The target was a DUF488 family protein from unclassified Bacillota, or possibly one domain of it.

Target sequence: MIIKGTSCYANAKVGNLVSITGDGGNAWGFYGNAYKKMSPKLYLWQYYDQNPDNLSEDELIDWYIKEFYDLRLKDLNPYELMDTLKQKFGEKIILLCHESPGLEITKEHFCHRRLLADWIELETGIVIPELSINESGEIIQEEIYDLKPRIKKLIKKD

Starting binder sequence: SKEEIIQTMYDKADELIELGFNRSEISNLANLIQRAPVVDDAERERLFAEFMRQYEGFMAEWRRRQ

Predicted complex (target, then binder):
């Protein structure tokens, strides 16, 4: 398996860790690999963080899903992405972002790592779980929200 | 134009991120981008000049790292 799972900086201590944030491979105590082509573009991050139009949380997250899809995913072949990641970083990759996992789709827990993971599952059938990995290498599958229904509703639009 | 200046600033900031600079390293550039829509045309040109000066500093640093 090329992509073993997703996690956040706080929850993944060891493994083949690859950041997909703009803060990348030398941010806030993480010094490792990054794949910034899957990070959000600056304008996306700034708008989401600041919410200058005072959108509701659900409207803001819907906006983010549509914009991230348009900017990063709609022209992407998920098998080519995985081949590129394997060539650069090897197998059993754990994709990292900042946000802690949670069962609710909220600004606190929502992250493009799960958007990417659930989009890959929709396109390929490959399941990418949310993980925690302690310093001993023990792996726990975290309970995590499911974006697949929301992606289907928002992305297949005309 | 206003829109062209702002688009250029975003494009160059994203270029720096893809070259390997973190968002925290370029936070001053991000701040200039946020101001650009709300200032008058003369101030926007001054902001853009300052943005480009800092951008060229980052490009020089990137070239040194190669």
């Amino acid at each position: 398996m090329i992509i073993k799972g997703t996690s956040c900086y706080a929850n993944a201590k060891v493994g083949n860790l690859v950041s997909i944030t703009g803060d990348g491979g030398n941010a806030w105590g993480f010094y490792g690999n990054a794949y910034k082509k899957m990070s959000p573009k600056l304008y996306l991050w700034q708008y989401y963080d600041q919410n200058p139009d005072n959108l509701s949380e659900d409207e803001l997250i819907d906006w983010y899903i549509k914009e991230f899809y348009d900017l990063r995913l709609k022209d992407l072949n998920p098998y080519e992405l995985m081949d590129t990641l394997k060539q650069k970083f090897g197998e059993k990759i754990i994709l990292l972002c900042h946000e802690s996992p949670g069962l609710e789709i909220t600004k606190e827990h929502f992250c493009h790592r799960r958007l990417l993971a659930d989009w890959i599952e929709l396109e390929t059938g490959i399941v990418i779980p949310e993980l925690s990995i302690n310093e001993s290498g023990e792996i726990i599958q975290e309970e995590i929200y499911d974006l697949k229904p929301r992606i289907k509703k928002l992305i297949k639009k005309d | 134009s206003k829109e062209e200046i702002i688009q250029t600033m975003y494009d160059k900031a994203d270029e720096l991120i893809e070259l390997g600079f973190n968002r925290s390293e370029i936070s001053n550039l991000a701040n200039l981008i946020q101001r650009a829509p709300v200032v008058d045309d003369a101030e926007r040109e001054r902001l853009f000049a300052e943005f480009m000066r800092q951008y060229e500093g980052f490009m020089a640093e990137w070239r040194r790292r190669q």

Every structure and binding outcome described here was computed, with no affinity measurements behind it.

The first variant combined N22->H and A30->M. The binder's loop residue N22 had hydrogen-bonded to the target's K36 and the backbone of D23 and N26, while A30, in helix 2, lay against target L42 and bonded through its backbone to Q46. Predicted binding was reduced, and no reliable pose emerged. Either larger side chain may have crowded a close fit.

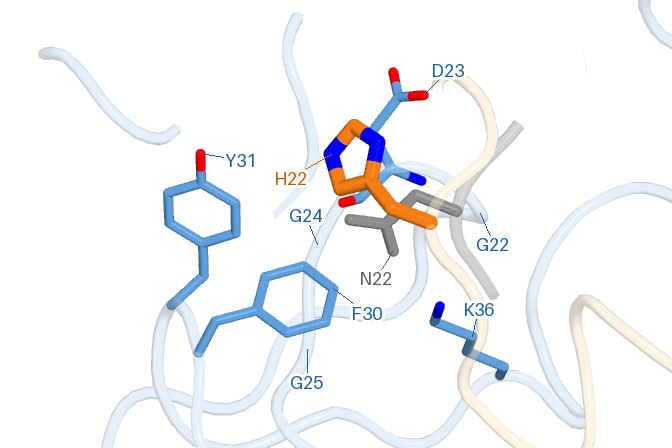
N22->H near target G22, D23 and K36, with the old side chain gray, the new one orange and target residues blue. Each close-up shows one of several predicted models, with close polar atoms joined by dashes; the description keeps to bonds found in a majority of the models.

Next came E18->Q and Q34->N. E18, in helix 1, had formed a salt bridge with target R72, and Q34, in helix 2, had rested on Q46 and hydrogen-bonded to Q50. Predicted affinity decreased sharply, leaving the binder's placement uncertain. Losing the charge at 18 or the reach at 34 could have been responsible.

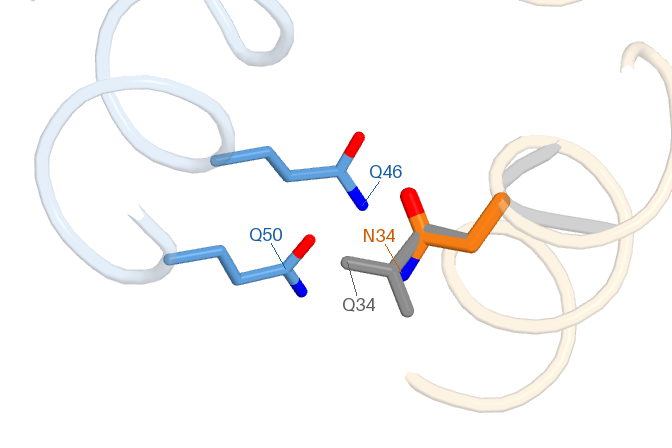
Q34->N overlaid on the parent's pose, with target Q46 and Q50.

E18->K, on its own, reversed the charge facing target R72. It was predicted to be strongly deleterious. There was no dependable pose, but a lysine would be expected to repel the arginine that glutamate had attracted.

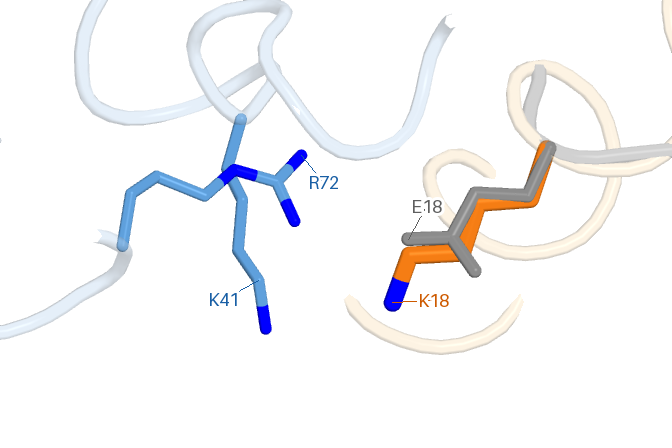
E18->K overlaid on the parent's pose, with target K41 and R72.

R23->F altered the start of helix 2, where the arginine had packed against target G22, D23 and W45, formed a salt bridge with D23 and bonded backbone to backbone with G22. Predicted binding was essentially unchanged, so the parent stayed. Phenylalanine kept the backbone bond and lay against G22, L42 and W45, perhaps making up for the salt bridge with nonpolar contact.

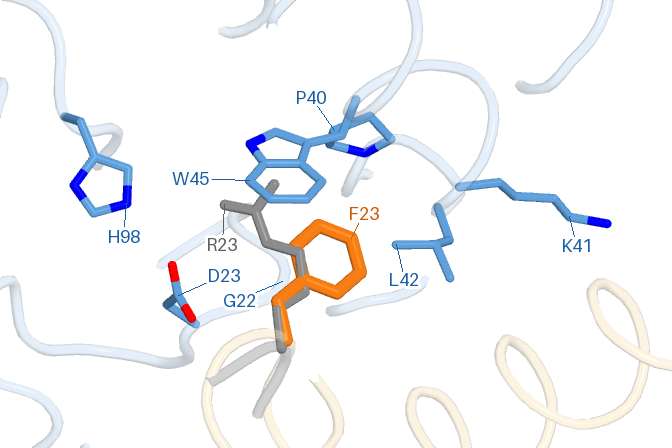
R23->F among target G22, D23, L42 and W45.

R23->L replaced the same arginine with a smaller aliphatic residue. This was predicted to be neutral and was not kept. Only the backbone bond to target G22 survived at this position, and binder A30 lost its packing on L42. Apparently the main chain mattered more at 23 than the side chain.

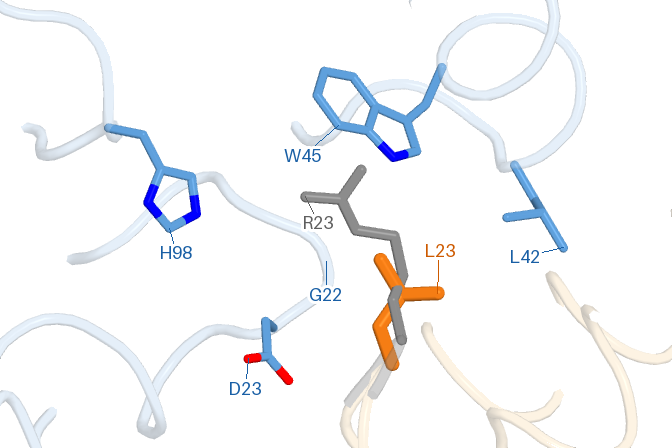
R23->L among target G22, D23, L42 and W45.

Y10->W was paired with S24->N. In helix 1, Y10 had packed on target L42 and Y43 and hydrogen-bonded to Q46, while S24, in helix 2, had only grazed D23. The modelled interface deteriorated badly, with no convincing pose. Tryptophan is bulkier and lacks tyrosine's hydroxyl, which made it a plausible cause, although S24->N could not be cleared.

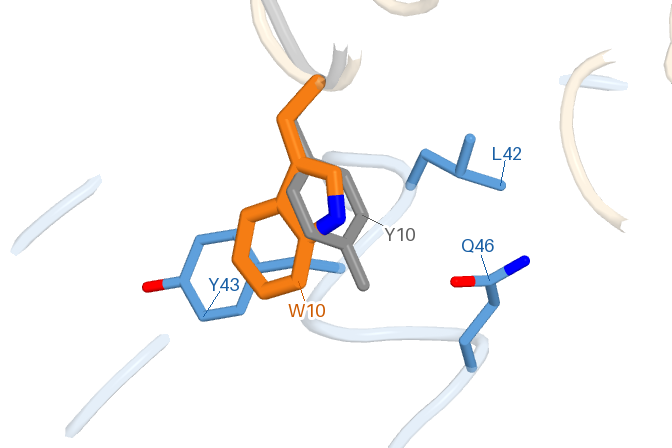
Y10->W overlaid on the parent's pose, with target L42, Y43 and Q46.

F21->W enlarged a loop residue whose backbone had hydrogen-bonded to target K36. Predicted affinity increased greatly, and this variant became the parent. Tryptophan kept that bond, while binder N22 lost its bond to the backbone of target D23. The contacts did not explain the gain, though the larger ring may have steadied the binder's loop.

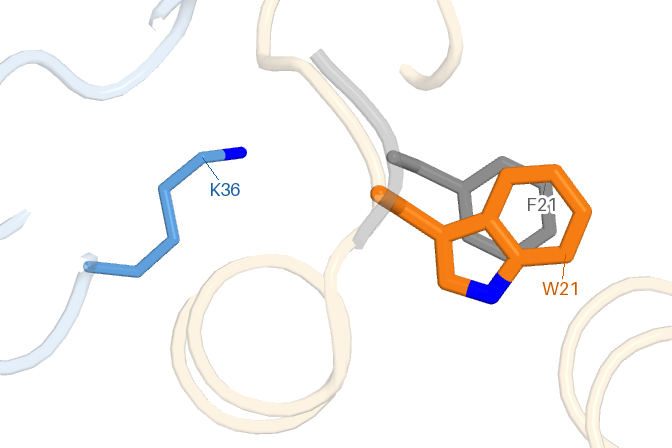
F21->W beside target K36.

E18->Y replaced the glutamate, which in this parent lay against target K37 as well as pairing with R72. The substitution was predicted to be very harmful, and the pose could not be trusted. Every replacement tried at 18 had removed the negative charge and fared poorly, suggesting that the salt bridge was important.

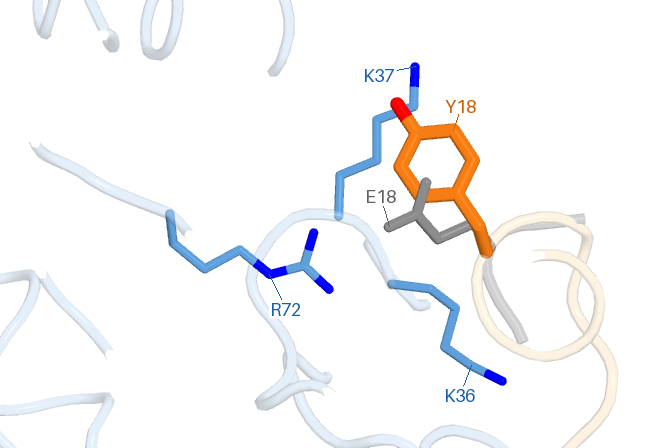
E18->Y overlaid on the parent's pose, with target K36, K37 and R72.

I17->N and P37->K were introduced together. I17, in helix 1, had packed on target K36, and P37, in helix 2, had made no consistent contact. Predicted binding improved, and both were carried forward. N17 still lay against K36 but added a hydrogen bond to the backbone of target G22, whereas the new lysine only brushed Q46. Binder R23 gained a bond to the P40 backbone and Q34 one to Q46, while W21 lost its bond to K36 and R23 left W45. The asparagine's bond may have helped, as may removing a proline from a helix.

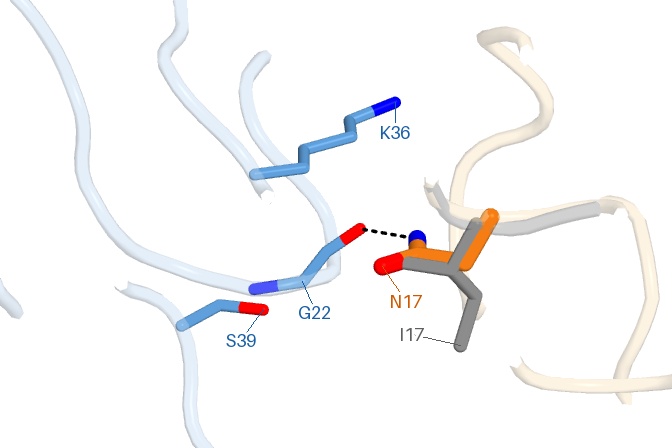
I17->N with target G22, K36 and S39.

Q7->M accompanied Q34->L. Q7, in helix 1, had no persistent contact with the target, while Q34 packed on and hydrogen-bonded to Q46. The modelled interface improved, making this the new parent. M7 stayed clear of the target, L34 lay across Q46 and Q50, and target Q46 also gained packing from Y10 and a bond from the A30 backbone. Leucine may have suited the nonpolar stems of those glutamines, but an indirect effect of methionine remained possible.

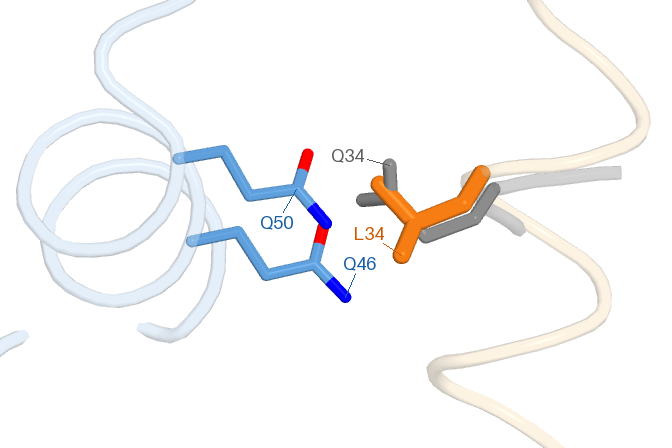
Q34->L with target Q46 and Q50.

N17->T and A30->I put branched side chains where N17 had bonded to target G22 and A30 had met L42 and Q46. Predicted affinity decreased. T17 packed on G22 and K36 without the hydrogen bond, and I30 touched L42 but lost the backbone bond to Q46. Either loss might have outweighed the return of binder W21's bond to K36.

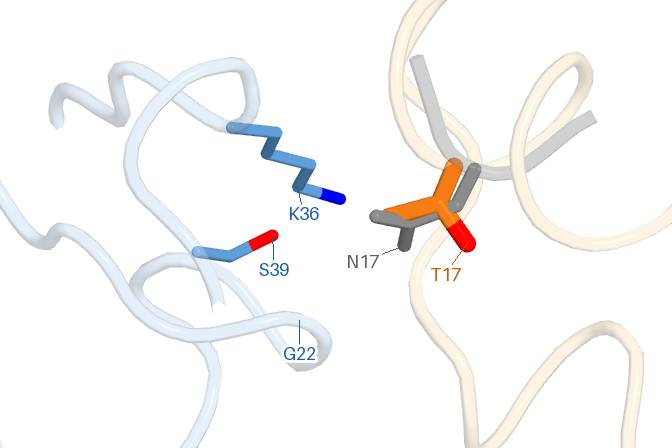
N17->T with target G22, K36 and S39.

K37->L changed a binder lysine that only skimmed target Y43 and Q46. Predicted binding was greatly reduced, and no credible pose was found. Such faint contacts did not account for so large an effect.

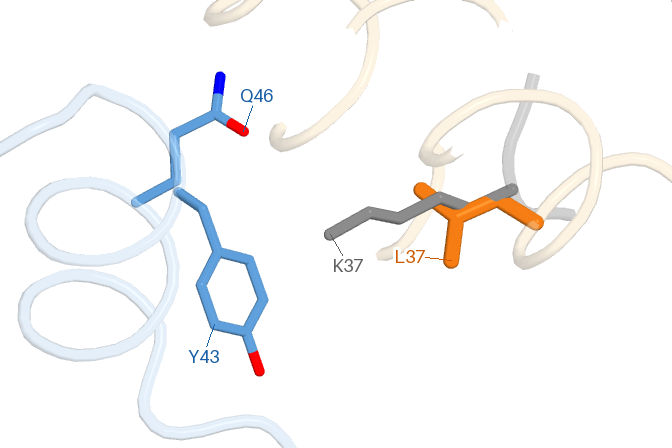
Binder K37->L overlaid on the parent's pose, with target Y43 and Q46.

N17->I and L34->Q restored the starting residues where asparagine had bonded to target G22 and leucine had covered Q46 and Q50. Together they were predicted to be strongly deleterious. I17 kept only the packing on K36, and Q34 lay against and bonded to Q46. Binder E18 lost contact with target K37, R23 its bond to P40 and S24 a bond to D23, although W21 regained K36 and R23 regained W45. Losing the link to G22 may have shifted the neighboring loop.

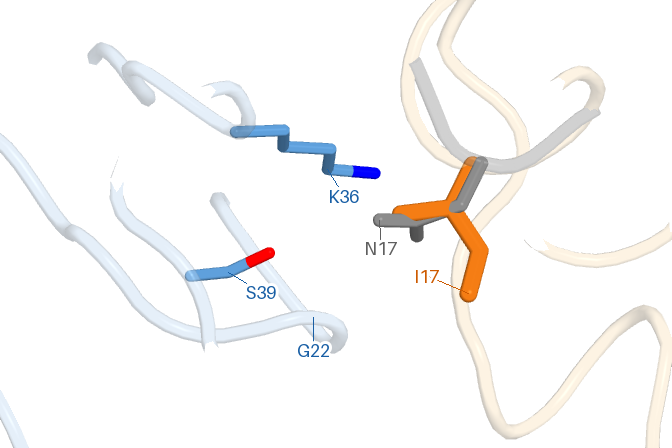
N17->I with target G22, K36 and S39.

Y10->R and G20->R replaced the tyrosine lying on target L42, Y43 and Q46 and a loop glycine whose backbone bonded to K36. The modelled interface deteriorated severely, leaving no well-defined pose. Arginine may have been a poor match for the largely nonpolar patch at 10, or may have strained the loop beside the positively charged K36.

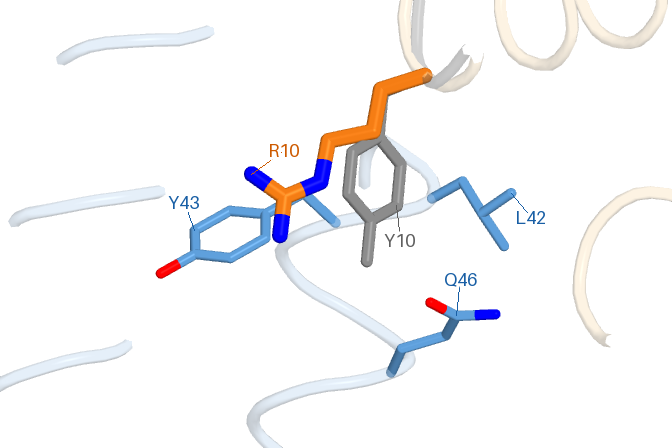
Y10->R overlaid on the parent's pose, with target L42, Y43 and Q46.

D14->W came with I33->N. D14, in helix 1, had rested on target K41 and hydrogen-bonded to the L42 backbone, and I33, in helix 2, had lightly touched L42 and Q46. Predicted affinity fell steeply, and the binder's position was unresolved. Tryptophan could not have accepted a backbone hydrogen bond as aspartate does, and asparagine may have weakened the binder's own helix packing.

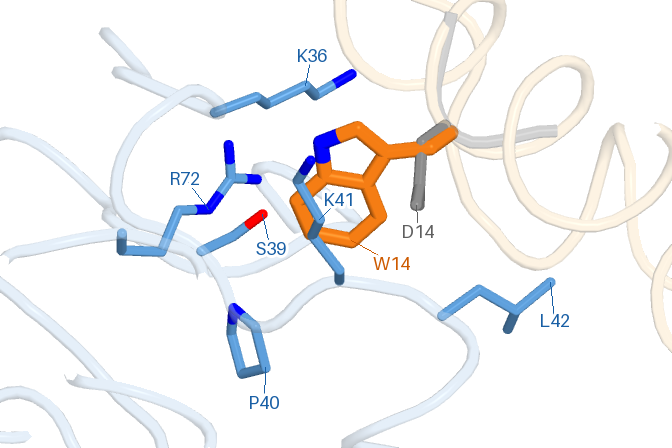
D14->W overlaid on the parent's pose, with target P40, K41, L42 and R72.

S24->K and L34->H replaced a serine that now hydrogen-bonded to target D23 and the leucine on Q46 and Q50. The pair was predicted to be very harmful. K24 scarcely reached D23 despite its opposite charge, and H34 only grazed Q50. Binder Y10 lost its packing on Q46, and R23 moved from L42 to W45. The fit seemed to have loosened at both sites.

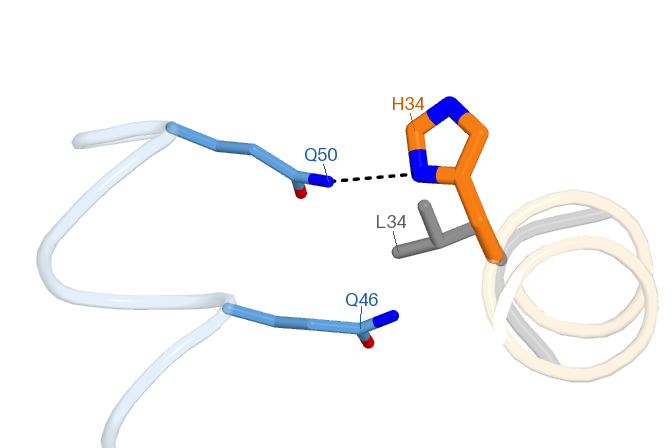
L34->H with target Q46 and Q50.

N22->K was combined with L34->T. N22 had bonded to target K36 and the D23 backbone, and L34 had packed on Q46 and Q50. Predicted binding was much reduced. K22 lay against D23 and N26 without those bonds, and T34 hardly reached the glutamines. Binder W21 regained its bond to K36, but N17 came away from that residue and R23 lost its backbone bond to G22. Disruption of this polar network or the shorter side chain at 34 could explain the decline.

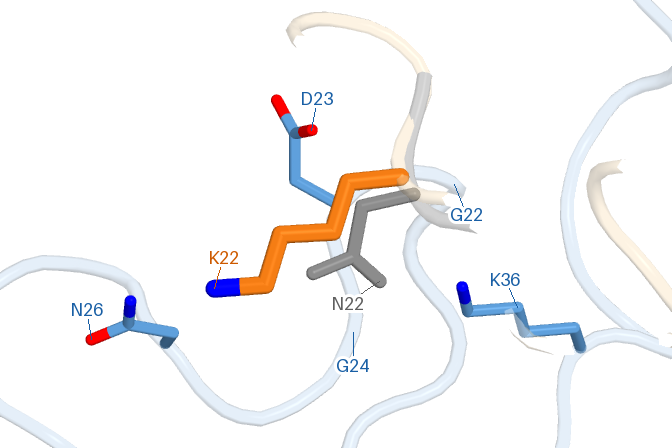
N22->K with target G22, D23, N26 and K36.

G20->W and L34->S changed the glycine bonded to target K36 and, again, the leucine on Q46 and Q50. Predicted affinity decreased markedly. W20 barely met K36, which bonded to binder N17's backbone instead, and S24 lost a bond to target D23. S34 hydrogen-bonded to both glutamines but did not pack on them. The loop may have needed glycine's flexibility, or position 34 more bulk.

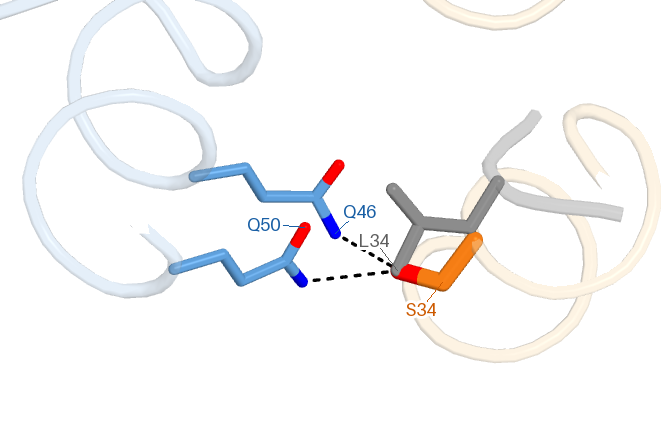
L34->S with target Q46 and Q50.

W21->Y was paired with L34->Q. W21 had only light contact with target G22 and K36, while L34 lay on Q46 and Q50. Predicted binding was about the same, and the parent was retained. Y21 made similarly light contact, and Q34 packed on Q46 and bonded to both glutamines. Binder R23 gained packing on target D23, and A30 lost its bond to Q46. Unless the substitutions offset each other, glutamine served about as well as leucine, which pointed to N17->I as the likelier problem in the earlier double reversion.

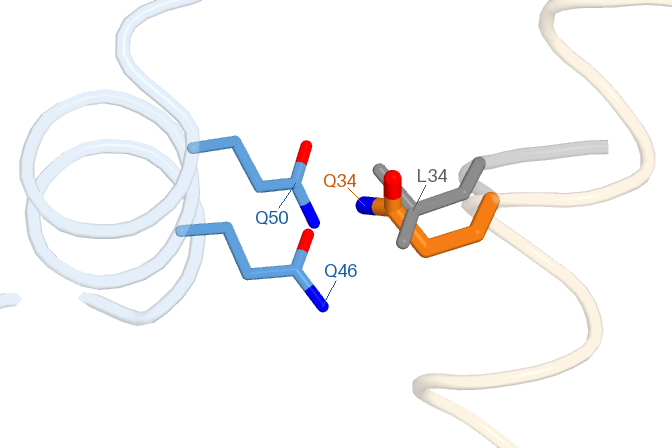
L34->Q with target Q46 and Q50.

The best design carried Q7->M, I17->N, F21->W, Q34->L and P37->K. Its interface was modelled with confidence, and its predicted binding was greatly improved over the start.

Final binder sequence: SKEEIIMTMYDKADELNELGWNRSEISNLANLILRAKVVDDAERERLFAEFMRQYEGFMAEWRRRQ

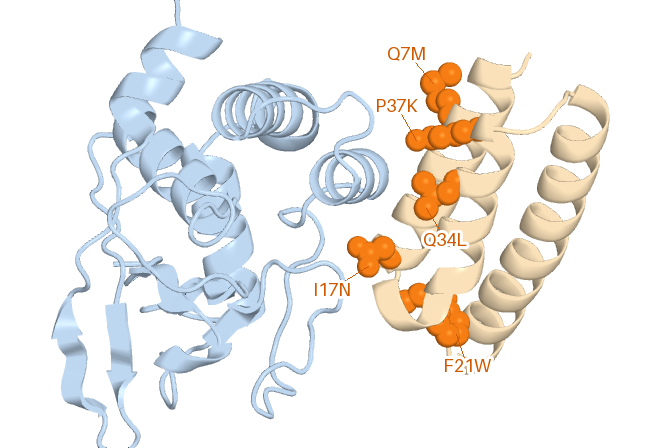
The final complex, with the target pale blue, the binder pale orange and side chains that differ from the start as orange spheres.

The predictions favored a binder that matched the target's loops with precise polar contacts and packed against its helix at L42 to Q50. The clearest requirement was glutamate at binder position 18, facing target R72. Around target G22, D23 and K36, the preferred residues were asparagine at 17 and 22, glycine at 20 and serine at 24, with aspartate at 14 reaching the L42 backbone. Tyrosine at 10 and a small alanine at 30 suited L42 and Q46, while 34 did best with a side chain able to pack on Q46, either leucine or glutamine. These preferences, apart from that at 18, rested on paired substitutions and were less certain.

Tryptophan was favored over phenylalanine at 21, where tyrosine also seemed acceptable, and lysine over leucine at 37, though contacts explained neither preference. Position 23, with its backbone bond to target G22, tolerated phenylalanine and leucine in the starting design. The predictions argued against removing the charge at 18 and, more tentatively, against enlarging 14, 20 or 30, replacing the hydrogen-bonding asparagines, or giving up packing at 34.